Substitutions in an antibody Fv directed at CzrA

The surface covered by the antibody lay on CzrA, an HTH-type transcriptional repressor from Arachnia. It took in part of one helix, a second helix with the short loop after it, and the start of a third. Much of it was nonpolar, with an acidic side chain and exposed backbone groups alongside.

Target sequence, possibly a single domain of the protein: MDGVPAARISDYEPVSALFKALANPVRAAIVHLLSDRERTVGQLVEALGLPQPLVSQHLRVLRGALMVATRRQGQEIWYSVCDQHVAHILGDAMKHTQEGKHDHDH

Starting Fv: VH: QVQLQQSDAELVKPGASVKISCKASGYTDRIYTIHWVKQKPEQGLEWIGYILPGIGLTKYNEKFKGKATLTADKSSSTAYMQLNSLTSEDSAVYFCKMNIGYYWGQGTTLTVSS VL: DIVMTQSQKFMSTSLGNRVSVTCKASQNVKSNLAWFQQKPGQSPKTLIYSADRRNSGVPDRFTGSGSGTDFTLTINNVQSEDLAEYFCQQYYGYVFTFGGGTKLEIK

This is the structural model for those sequences.
Amino acid sequence: MDGVPAARISDYEPVSALFKALANPVRAAIVHLLSDRERTVGQLVEALGLPQPLVSQHLRVLRGALMVATRRQGQEIWYSVCDQHVAHILGDAMKHTQEGKHDHDH
Amino acid sequence: QVQLQQSDAELVKPGASVKISCKASGYTDRIYTIHWVKQKPEQGLEWIGYILPGIGLTKYNEKFKGKATLTADKSSSTAYMQLNSLTSEDSAVYFCKMNIGYYWGQGTTLTVSS
Amino acid sequence: DIVMTQSQKFMSTSLGNRVSVTCKASQNVKSNLAWFQQKPGQSPKTLIYSADRRNSGVPDRFTGSGSGTDFTLTINNVQSEDLAEYFCQQYYGYVFTFGGGTKLEIK
Repeated sequence: MDGVPAARISDYEPVSALFKALANPVRAAIVHLLSDRERTVGQLVEALGLPQPLVSQHLRVLRGALMVATRRQGQEIWYSVCDQHVAHILGDAMKHTQEGKHDHDH
Repeated sequence: QVQLQQSDAELVKPGASVKISCKASGYTDRIYTIHWVKQKPEQGLEWIGYILPGIGLTKYNEKFKGKATLTADKSSSTAYMQLNSLTSEDSAVYFCKMNIGYYWGQGTTLTVSS
Repeated sequence: DIVMTQSQKFMSTSLGNRVSVTCKASQNVKSNLAWFQQKPGQSPKTLIYSADRRNSGVPDRFTGSGSGTDFTLTINNVQSEDLAEYFCQQYYGYVFTFGGGTKLEIK
């Protein structure tokens, strides 16, 4: 009669929110740029050539989804991926989509 | 070494359409945007819009919606701008640039003459 | 749209002098401002981005300053090859806009 606790639907909601945050190409690109080093909003704008309010809006979504963290240094706010799991999730997803590409290209 | 090579000058009649190309080399496996800029003689520069090649995300200056259409072919690292329903007001030099302007194309002169 | 104003359309100076080109935004653009140099018959070349950061290969006699609404490009020790038109551009808003340009003449 010892029951192993069943996973509740609420246990999957944080995972769902993480993937929902990555379901945007600009947000995925931002996470990719943040995977190798931390960057300011200005550096992300420079790397992407996109308007700052758009980049800031995406960073807000990523932060709310616990994918990026901030560090203040002086008047600058530096963004980074929260941990290596975020970088690995994106990296694995990118590898998966590239491997499928070879099978379908003619 | 990044280069943006644009297509040759065009001389066209009013009412025609033209497609200007901008081929990127040297940095094309990375994320970037291609922006298009219009410059008329003795006038300033006007931003037309951008495209993020590979993804196809575009944004237009409202002034150029319906006039300009931005596309890209990621396999050839080439961005395109099509200009429709040409008038003499469209005669200008058109530039492409990467991101906030790290690299600029050489410009494509468009002359619309009856 | 964010209007960028370069109030001086023409400036004249002598070799070795210091000149300042100004640019004013109609609203706060933070530090999202670039300066371009365009020599006659050529495409623009980026001098400064992020208001005060020199692009690769740009001599250190070119400096940018300012934030928010008021920006300055300063050229120290002006050289003959600095004969050009100088434009500012904001890239903060959803629509990017250029200043009207300042033509620098070297006597």

Numbering ran sequentially along each chain, without an antibody numbering scheme. All structures were computer models, and every effect on binding was predicted from them rather than measured. Each round was compared with the parent, the best design up to that point.

Round 1 combined heavy-chain I31Y, Y32V and N99Y, and the modelled interface deteriorated sharply. In the parent's CDR-H1, Ile31 lay against target Ala29 and Tyr32 grazed target Leu48, while Asn99 in CDR-H3 hydrogen-bonded to the backbone of target Ala47. The variant could not be placed reliably, so crowding by the new tyrosines was only a guess.

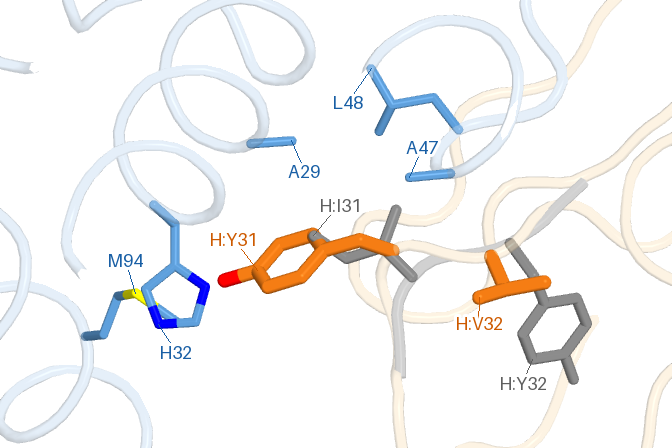
Heavy-chain I31Y and Y32V near target Ala29, His32 and Leu48, with old side chains gray, new ones orange and target residues blue. These views use one predicted model apiece and draw its polar contacts as dashes; the text counts only contacts that most of the models share.

Round 2, heavy-chain T33R with light-chain S50D, came out far behind in the prediction. Thr33 had hydrogen-bonded to the backbone of target Leu48, and light-chain Ser50 to target Glu46. No dependable pose emerged, but arginine was plausibly too long for the first site, and aspartate would have faced a like charge at the second.

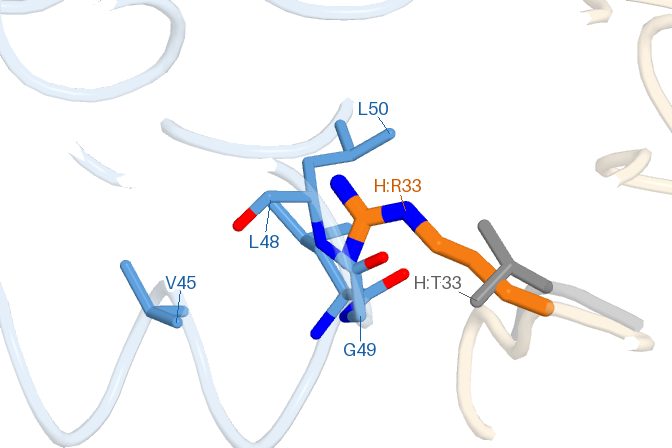
Heavy-chain T33R, laid onto the parent's pose, beside target Leu48, Gly49 and Leu50.

Heavy-chain L52F and light-chain F96H, in round 3, were predicted to destabilize the complex severely. Leu52 in CDR-H2 had made no lasting contact, whereas Phe96 in CDR-L3 had rested on target Pro51. With the variant's position uncertain, contacts offered no explanation.

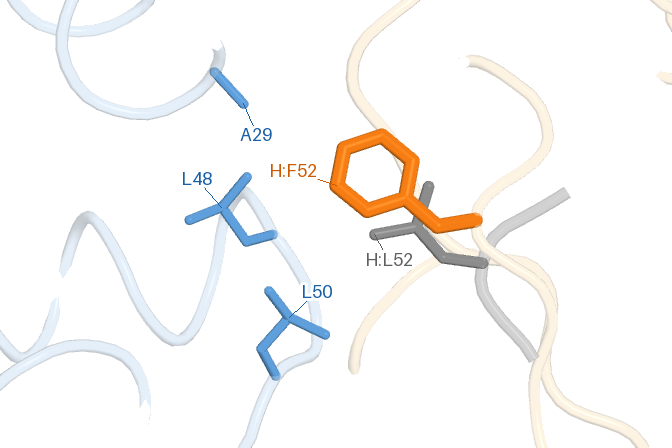
Heavy-chain L52F near target Ala29, Leu48 and Leu50.

Round 4 introduced heavy-chain Y50F and Y102R, and the modelled interface improved greatly. Phe50 covered target Leu50 and Pro51 just as tyrosine had. In CDR-H3, Arg102 gave up the tyrosine's packing and backbone hydrogen bond with target Glu46 and found no stable partner. A positive charge near that glutamate might have helped, though the contacts did not account for the gain. This variant became the parent.

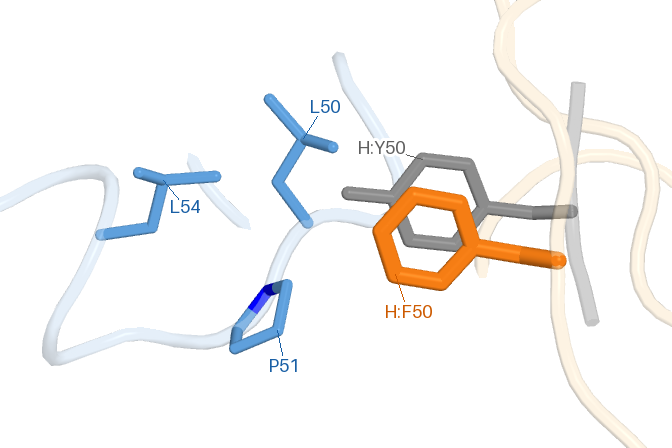
Heavy-chain Y50F beside target Leu50, Pro51 and Leu54.

With heavy-chain L52I and I55K and light-chain Y49V, round 5 came out behind in the prediction. Ile52 settled against target Leu50, Lys55 stayed on target Pro25, Val49 stayed on target Glu46, and light-chain Arg53 gained a salt bridge to that glutamate. However, heavy-chain Thr33 lost a hydrogen bond the parent made to the backbone of target Gly49. That loss, or a charge beside nonpolar proline, may have outweighed the gains.

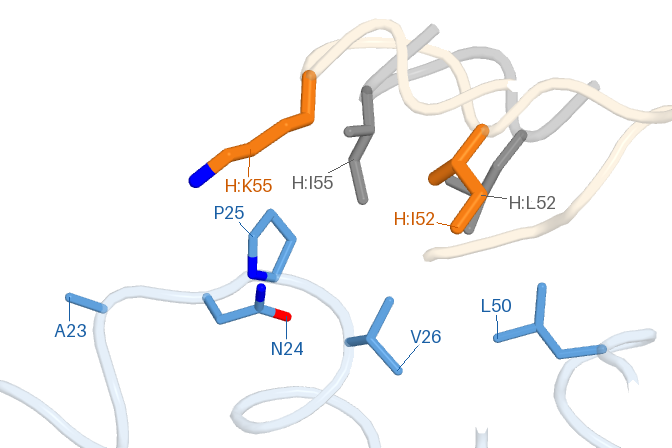
Heavy-chain L52I and I55K near target Pro25, Val26 and Leu50.

In round 6, heavy-chain T33L and light-chain Y92F made the modelled interface deteriorate badly. Thr33 had bonded to the backbone of target Leu48 and Gly49, and Tyr92 in CDR-L3 had held target Gln52 through packing and a backbone hydrogen bond. The variant had no trustworthy pose. Since phenylalanine could in principle keep both Gln52 contacts, losing the small, polar threonine seemed the likelier cause.

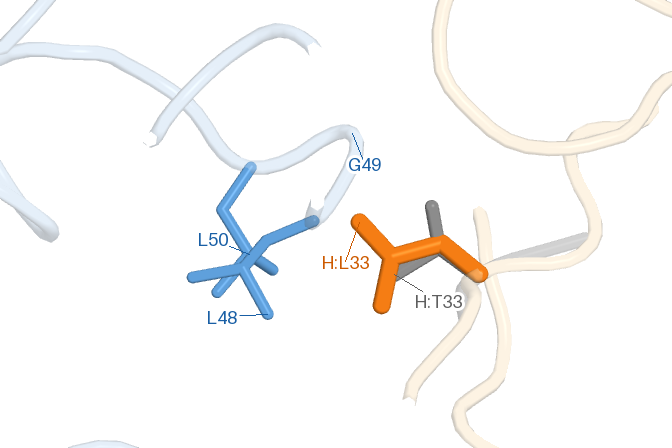
Heavy-chain T33L, laid onto the parent's pose, beside target Leu48, Gly49 and Leu50.

Round 7 paired heavy-chain I55V with light-chain K30G and left the prediction essentially level. The shorter Val55 still reached target Pro25, and Gly30 in CDR-L1 surrendered only a glancing touch on target Gln52. The parent was kept.

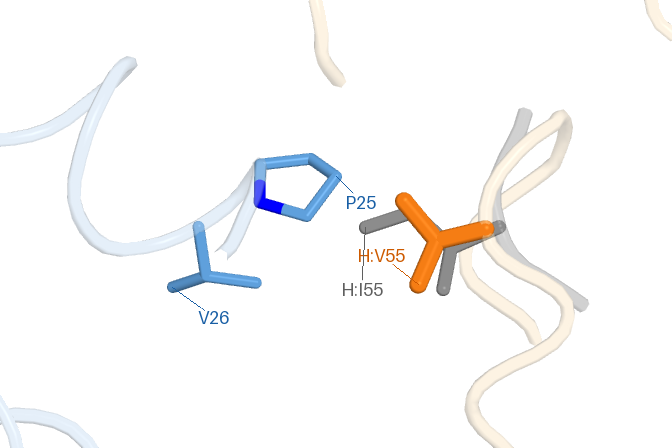
Heavy-chain I55V beside target Pro25 and Val26.

Heavy-chain F50Y and I100P, in round 8, were predicted to destabilize the complex strongly. Tyr50 retained the contacts with target Leu50 and Pro51, but Pro100 lay against target Ala47 where isoleucine had covered Glu46. Proline restricts the backbone and may have reshaped CDR-H3. New contacts from light-chain Tyr91 to target Glu46 did not compensate.

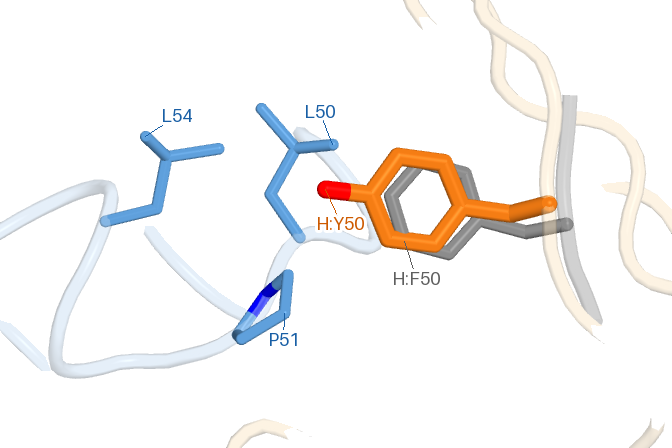
Heavy-chain F50Y beside target Leu50, Pro51 and Leu54.

The modelled interface deteriorated with round 9's light-chain Y49F, S50L and F96L. Framework Phe49 stayed on target Glu46, while Leu50 in CDR-L2 traded a hydrogen bond to that glutamate for packing against target Gly42, Gln43 and Glu46. Leu96 lost touch with target Gly49 and Pro51. Although heavy-chain Arg102 gained a salt bridge to Glu46, leucine may have been a poor neighbor for a carboxylate.

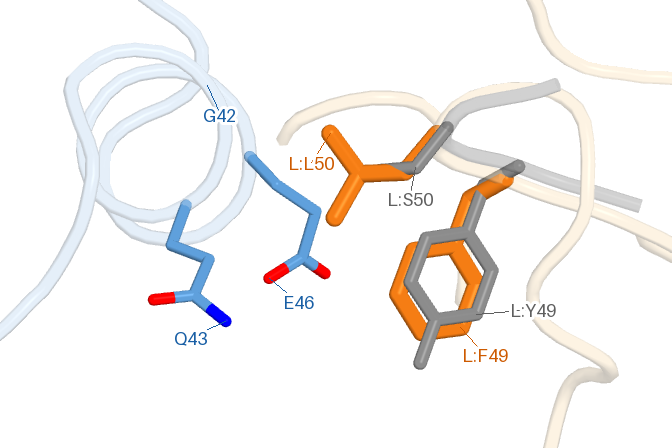
Light-chain S50L and Y49F near target Gly42, Gln43 and Glu46.

Round 10, heavy-chain I100T with light-chain Y94N, fell far behind in the prediction. Thr100 added a hydrogen bond to target Glu46, but Asn94 in CDR-L3 only brushed target Pro51, where tyrosine had covered both Pro51 and Pro53. Heavy-chain Thr33 also lost its hold on target Gly49 and Leu50. Aromatic rings pack well against prolines, and extra polar contacts apparently could not replace what was lost.

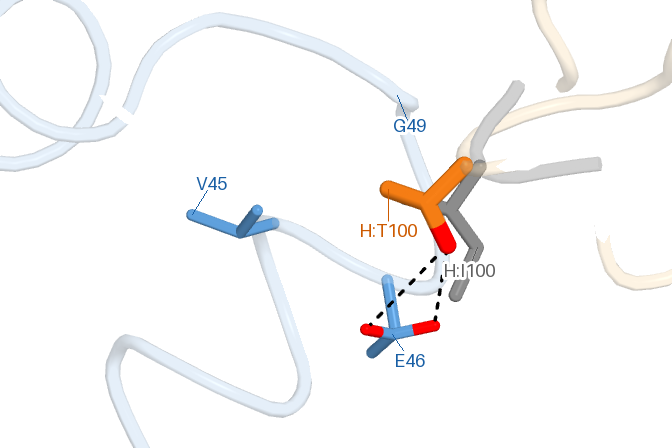
Heavy-chain I100T near target Val45, Glu46 and Gly49.

Light-chain Y92G and F96L followed in round 11 and were predicted to destabilize the complex. Gly92 lost the packing and backbone bond with target Gln52, and Leu96 kept target Pro51 but not Gly49. Neighbors picked up Gln52, yet light-chain Tyr94 left Pro51 and hydrogen bonds to target Gly49 and Glu46 disappeared. Removing two rings probably loosened CDR-L3.

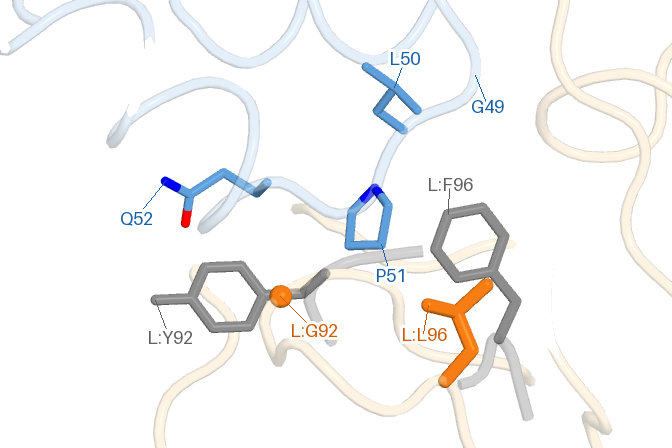
Light-chain Y92G and F96L near target Gly49, Pro51 and Gln52.

Round 12 brought heavy-chain L52V and N99Q with light-chain Y49R, and the modelled interface was about unchanged. Val52 remained marginal, Gln99 preserved the amide's bond to the backbone of target Ala47, and Arg49 formed a salt bridge with target Glu46. Hydrogen bonds lost at target Gly49 and Gln52 may have offset that gain. The parent stayed.

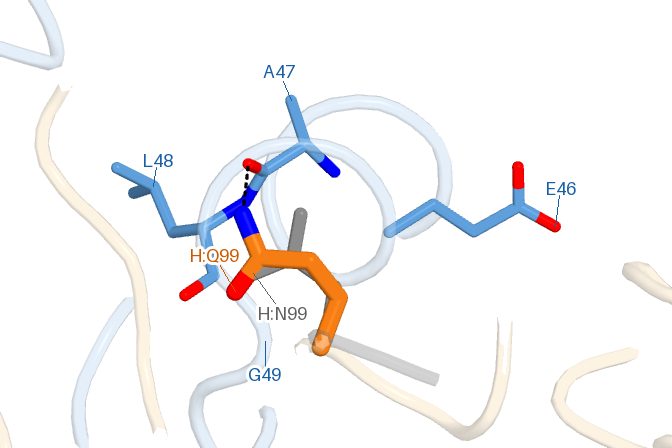
Heavy-chain N99Q near target Ala47, Leu48 and Gly49.

In round 13, heavy-chain I55V with light-chain F96Q came out ahead in the prediction. Val55 kept target Pro25, Gln96 let go of target Gly49 and Pro51, and heavy-chain Ile100 gained target Val45. Because I55V had been part of a neutral pair in round 7, Gln96 was a plausible contributor, though neither was tested alone and the contacts explained little. Both were carried forward.

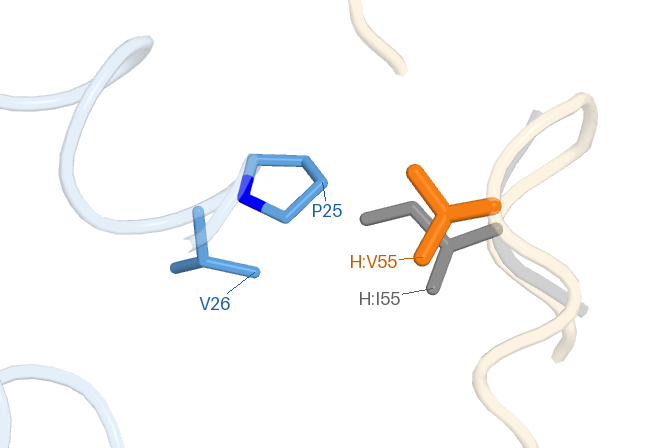
Heavy-chain I55V next to target Pro25 and Val26.

Heavy-chain H35S and light-chain N32L made up round 14, and the modelled interface deteriorated greatly. Ser35 in CDR-H1, presumably too short, lost histidine's hydrogen bond to the backbone of target Gly49. Leu32 in CDR-L1 touched target Gln52 but could not hydrogen-bond to it as asparagine had. Either missing polar anchor could have mattered.

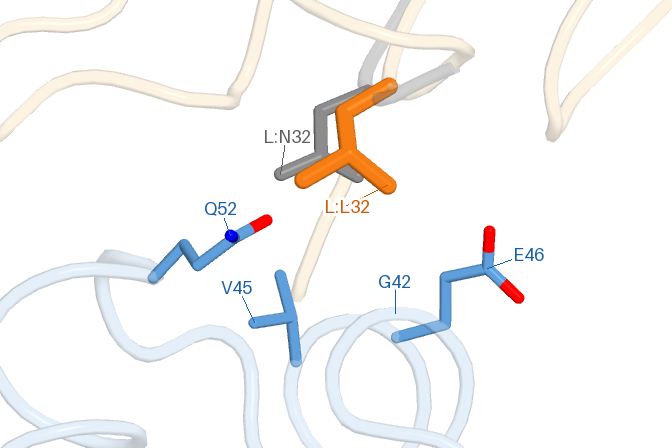
Light-chain N32L near target Val45, Glu46 and Gln52.

Round 15's heavy-chain F50Y, L52F and G54V, all in CDR-H2, were predicted to stabilize the complex. Where leucine had only skimmed target Val26, Phe52 nestled against target Ala29, Leu48 and Leu50, and heavy-chain Ile31 gained target His32 and Leu33. Tyr50 kept Leu50 but not Pro51, and Val54 made no persistent contact. Fuller nonpolar packing was the likeliest reason, although L52F had fared poorly alongside F96H in an earlier parent. All three passed into the new parent.

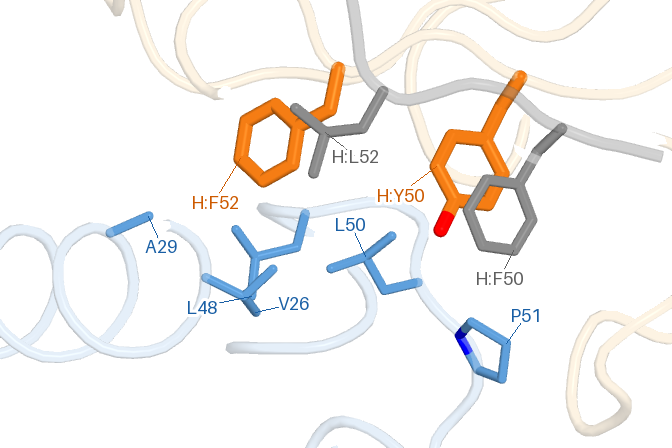
Heavy-chain L52F and F50Y near target Ala29, Leu48, Leu50 and Pro51.

Heavy-chain D29G and Y32V put round 16 far behind in the prediction. Asp29 lost a faint contact with target Leu33, and Tyr32's light touches on target Ala47 and Leu48 vanished. Heavy-chain Ile31, between them, slipped off Leu33. Such small losses hardly explained the drop, suggesting that the original residues helped shape CDR-H1.

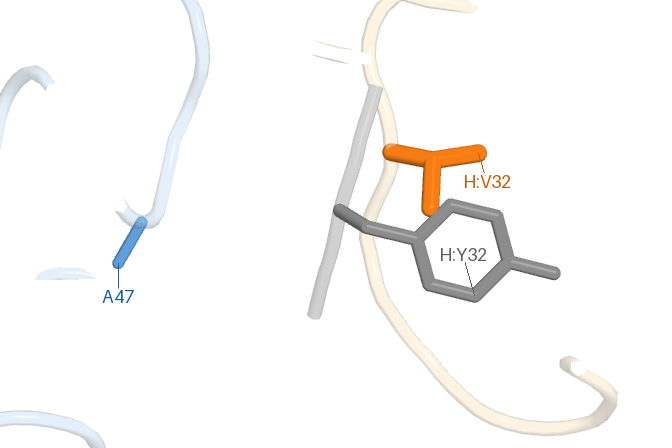
Heavy-chain Y32V near target Ala47.

Round 17 combined heavy-chain I31Q and H35T with light-chain G93S, and was predicted to destabilize the complex heavily. Ile31 had covered target Ala29, His32 and Leu33, His35 had bonded to target Gly49, and Gly93 had skirted target Pro51. No reliable pose was found, but a polar replacement for isoleucine and another shortening of His35 were both suspect.

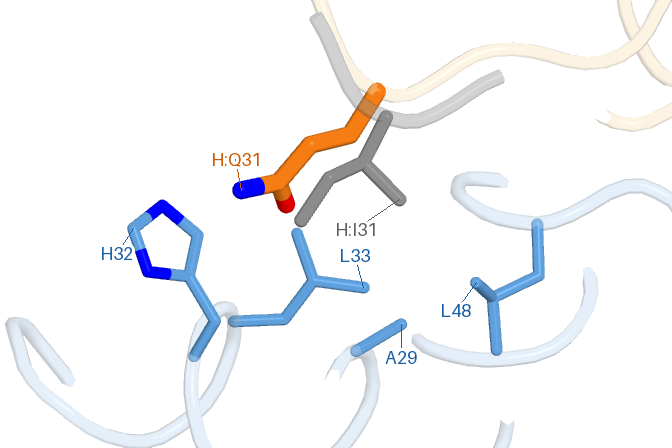
Heavy-chain I31Q, laid onto the parent's pose, near target Ala29, His32 and Leu33.

With heavy-chain V55L and R102Y in round 18, the modelled interface deteriorated drastically. In this parent, Val55 sat on target Pro25 and Arg102 formed a salt bridge with target Glu46. The variant's placement was uncertain. Together with round 4, the result pointed toward a useful charge at position 102 without isolating it.

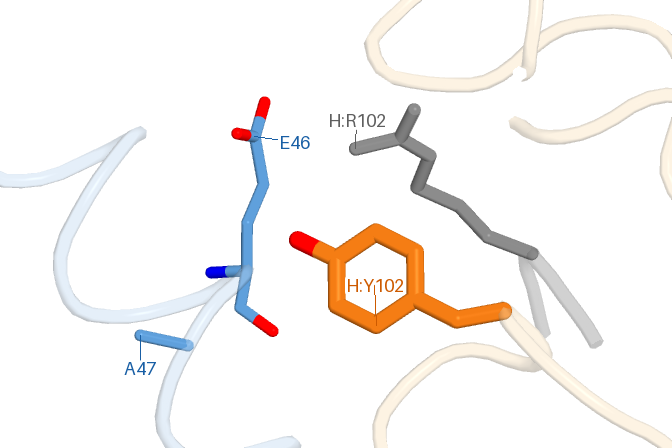
Heavy-chain R102Y near target Glu46 and Ala47.

The best design overall came from round 15. It had a confidently modelled interface and came out far ahead of the start in the prediction. It carried heavy-chain L52F, G54V, I55V and Y102R and light-chain F96Q, with heavy-chain position 50 back at tyrosine.

Its sequence: VH: QVQLQQSDAELVKPGASVKISCKASGYTDRIYTIHWVKQKPEQGLEWIGYIFPVVGLTKYNEKFKGKATLTADKSSSTAYMQLNSLTSEDSAVYFCKMNIGRYWGQGTTLTVSS VL: DIVMTQSQKFMSTSLGNRVSVTCKASQNVKSNLAWFQQKPGQSPKTLIYSADRRNSGVPDRFTGSGSGTDFTLTINNVQSEDLAEYFCQQYYGYVQTFGGGTKLEIK

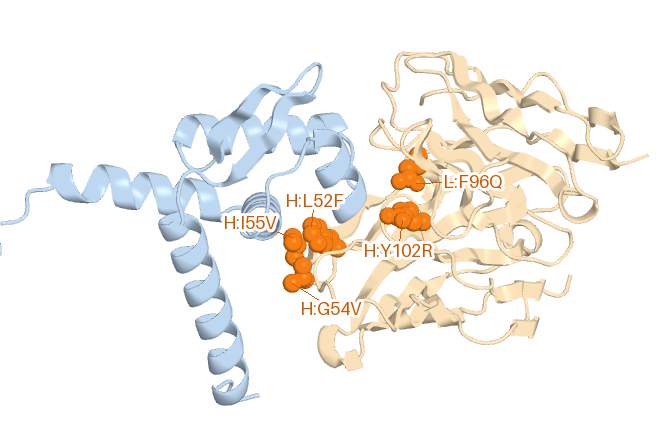
The whole final complex, with the target pale blue, the binder pale orange and side chains that differ from the start as orange spheres.

For this target, the predictions favored nonpolar cover around a few polar anchors, though no substitution was tested alone. On the heavy chain, that meant Ile31 and Phe52 over the target patch around Ala29, Leu33, Leu48 and Leu50, an aromatic ring at 50, valine or isoleucine at 55 against target Pro25, and Ile100 on target Val45 and Glu46. The exposed backbone of target Ala47 to Gly49 suited heavy-chain Thr33, His35 and an amide at 99, while Glu46 suited a nearby positive charge such as Arg102. On the light chain, they favored Asn32 bonding to target Gln52, and tyrosines at 92 and 94 along target Pro51 to Leu54.

The predictions argued against enlarging heavy-chain Thr33, shortening His35 or Tyr32, and replacing Ile100 with proline or threonine. They also disfavored removing the light-chain rings at 92 and 94, and placing aspartate or leucine at light-chain position 50 beside target Glu46.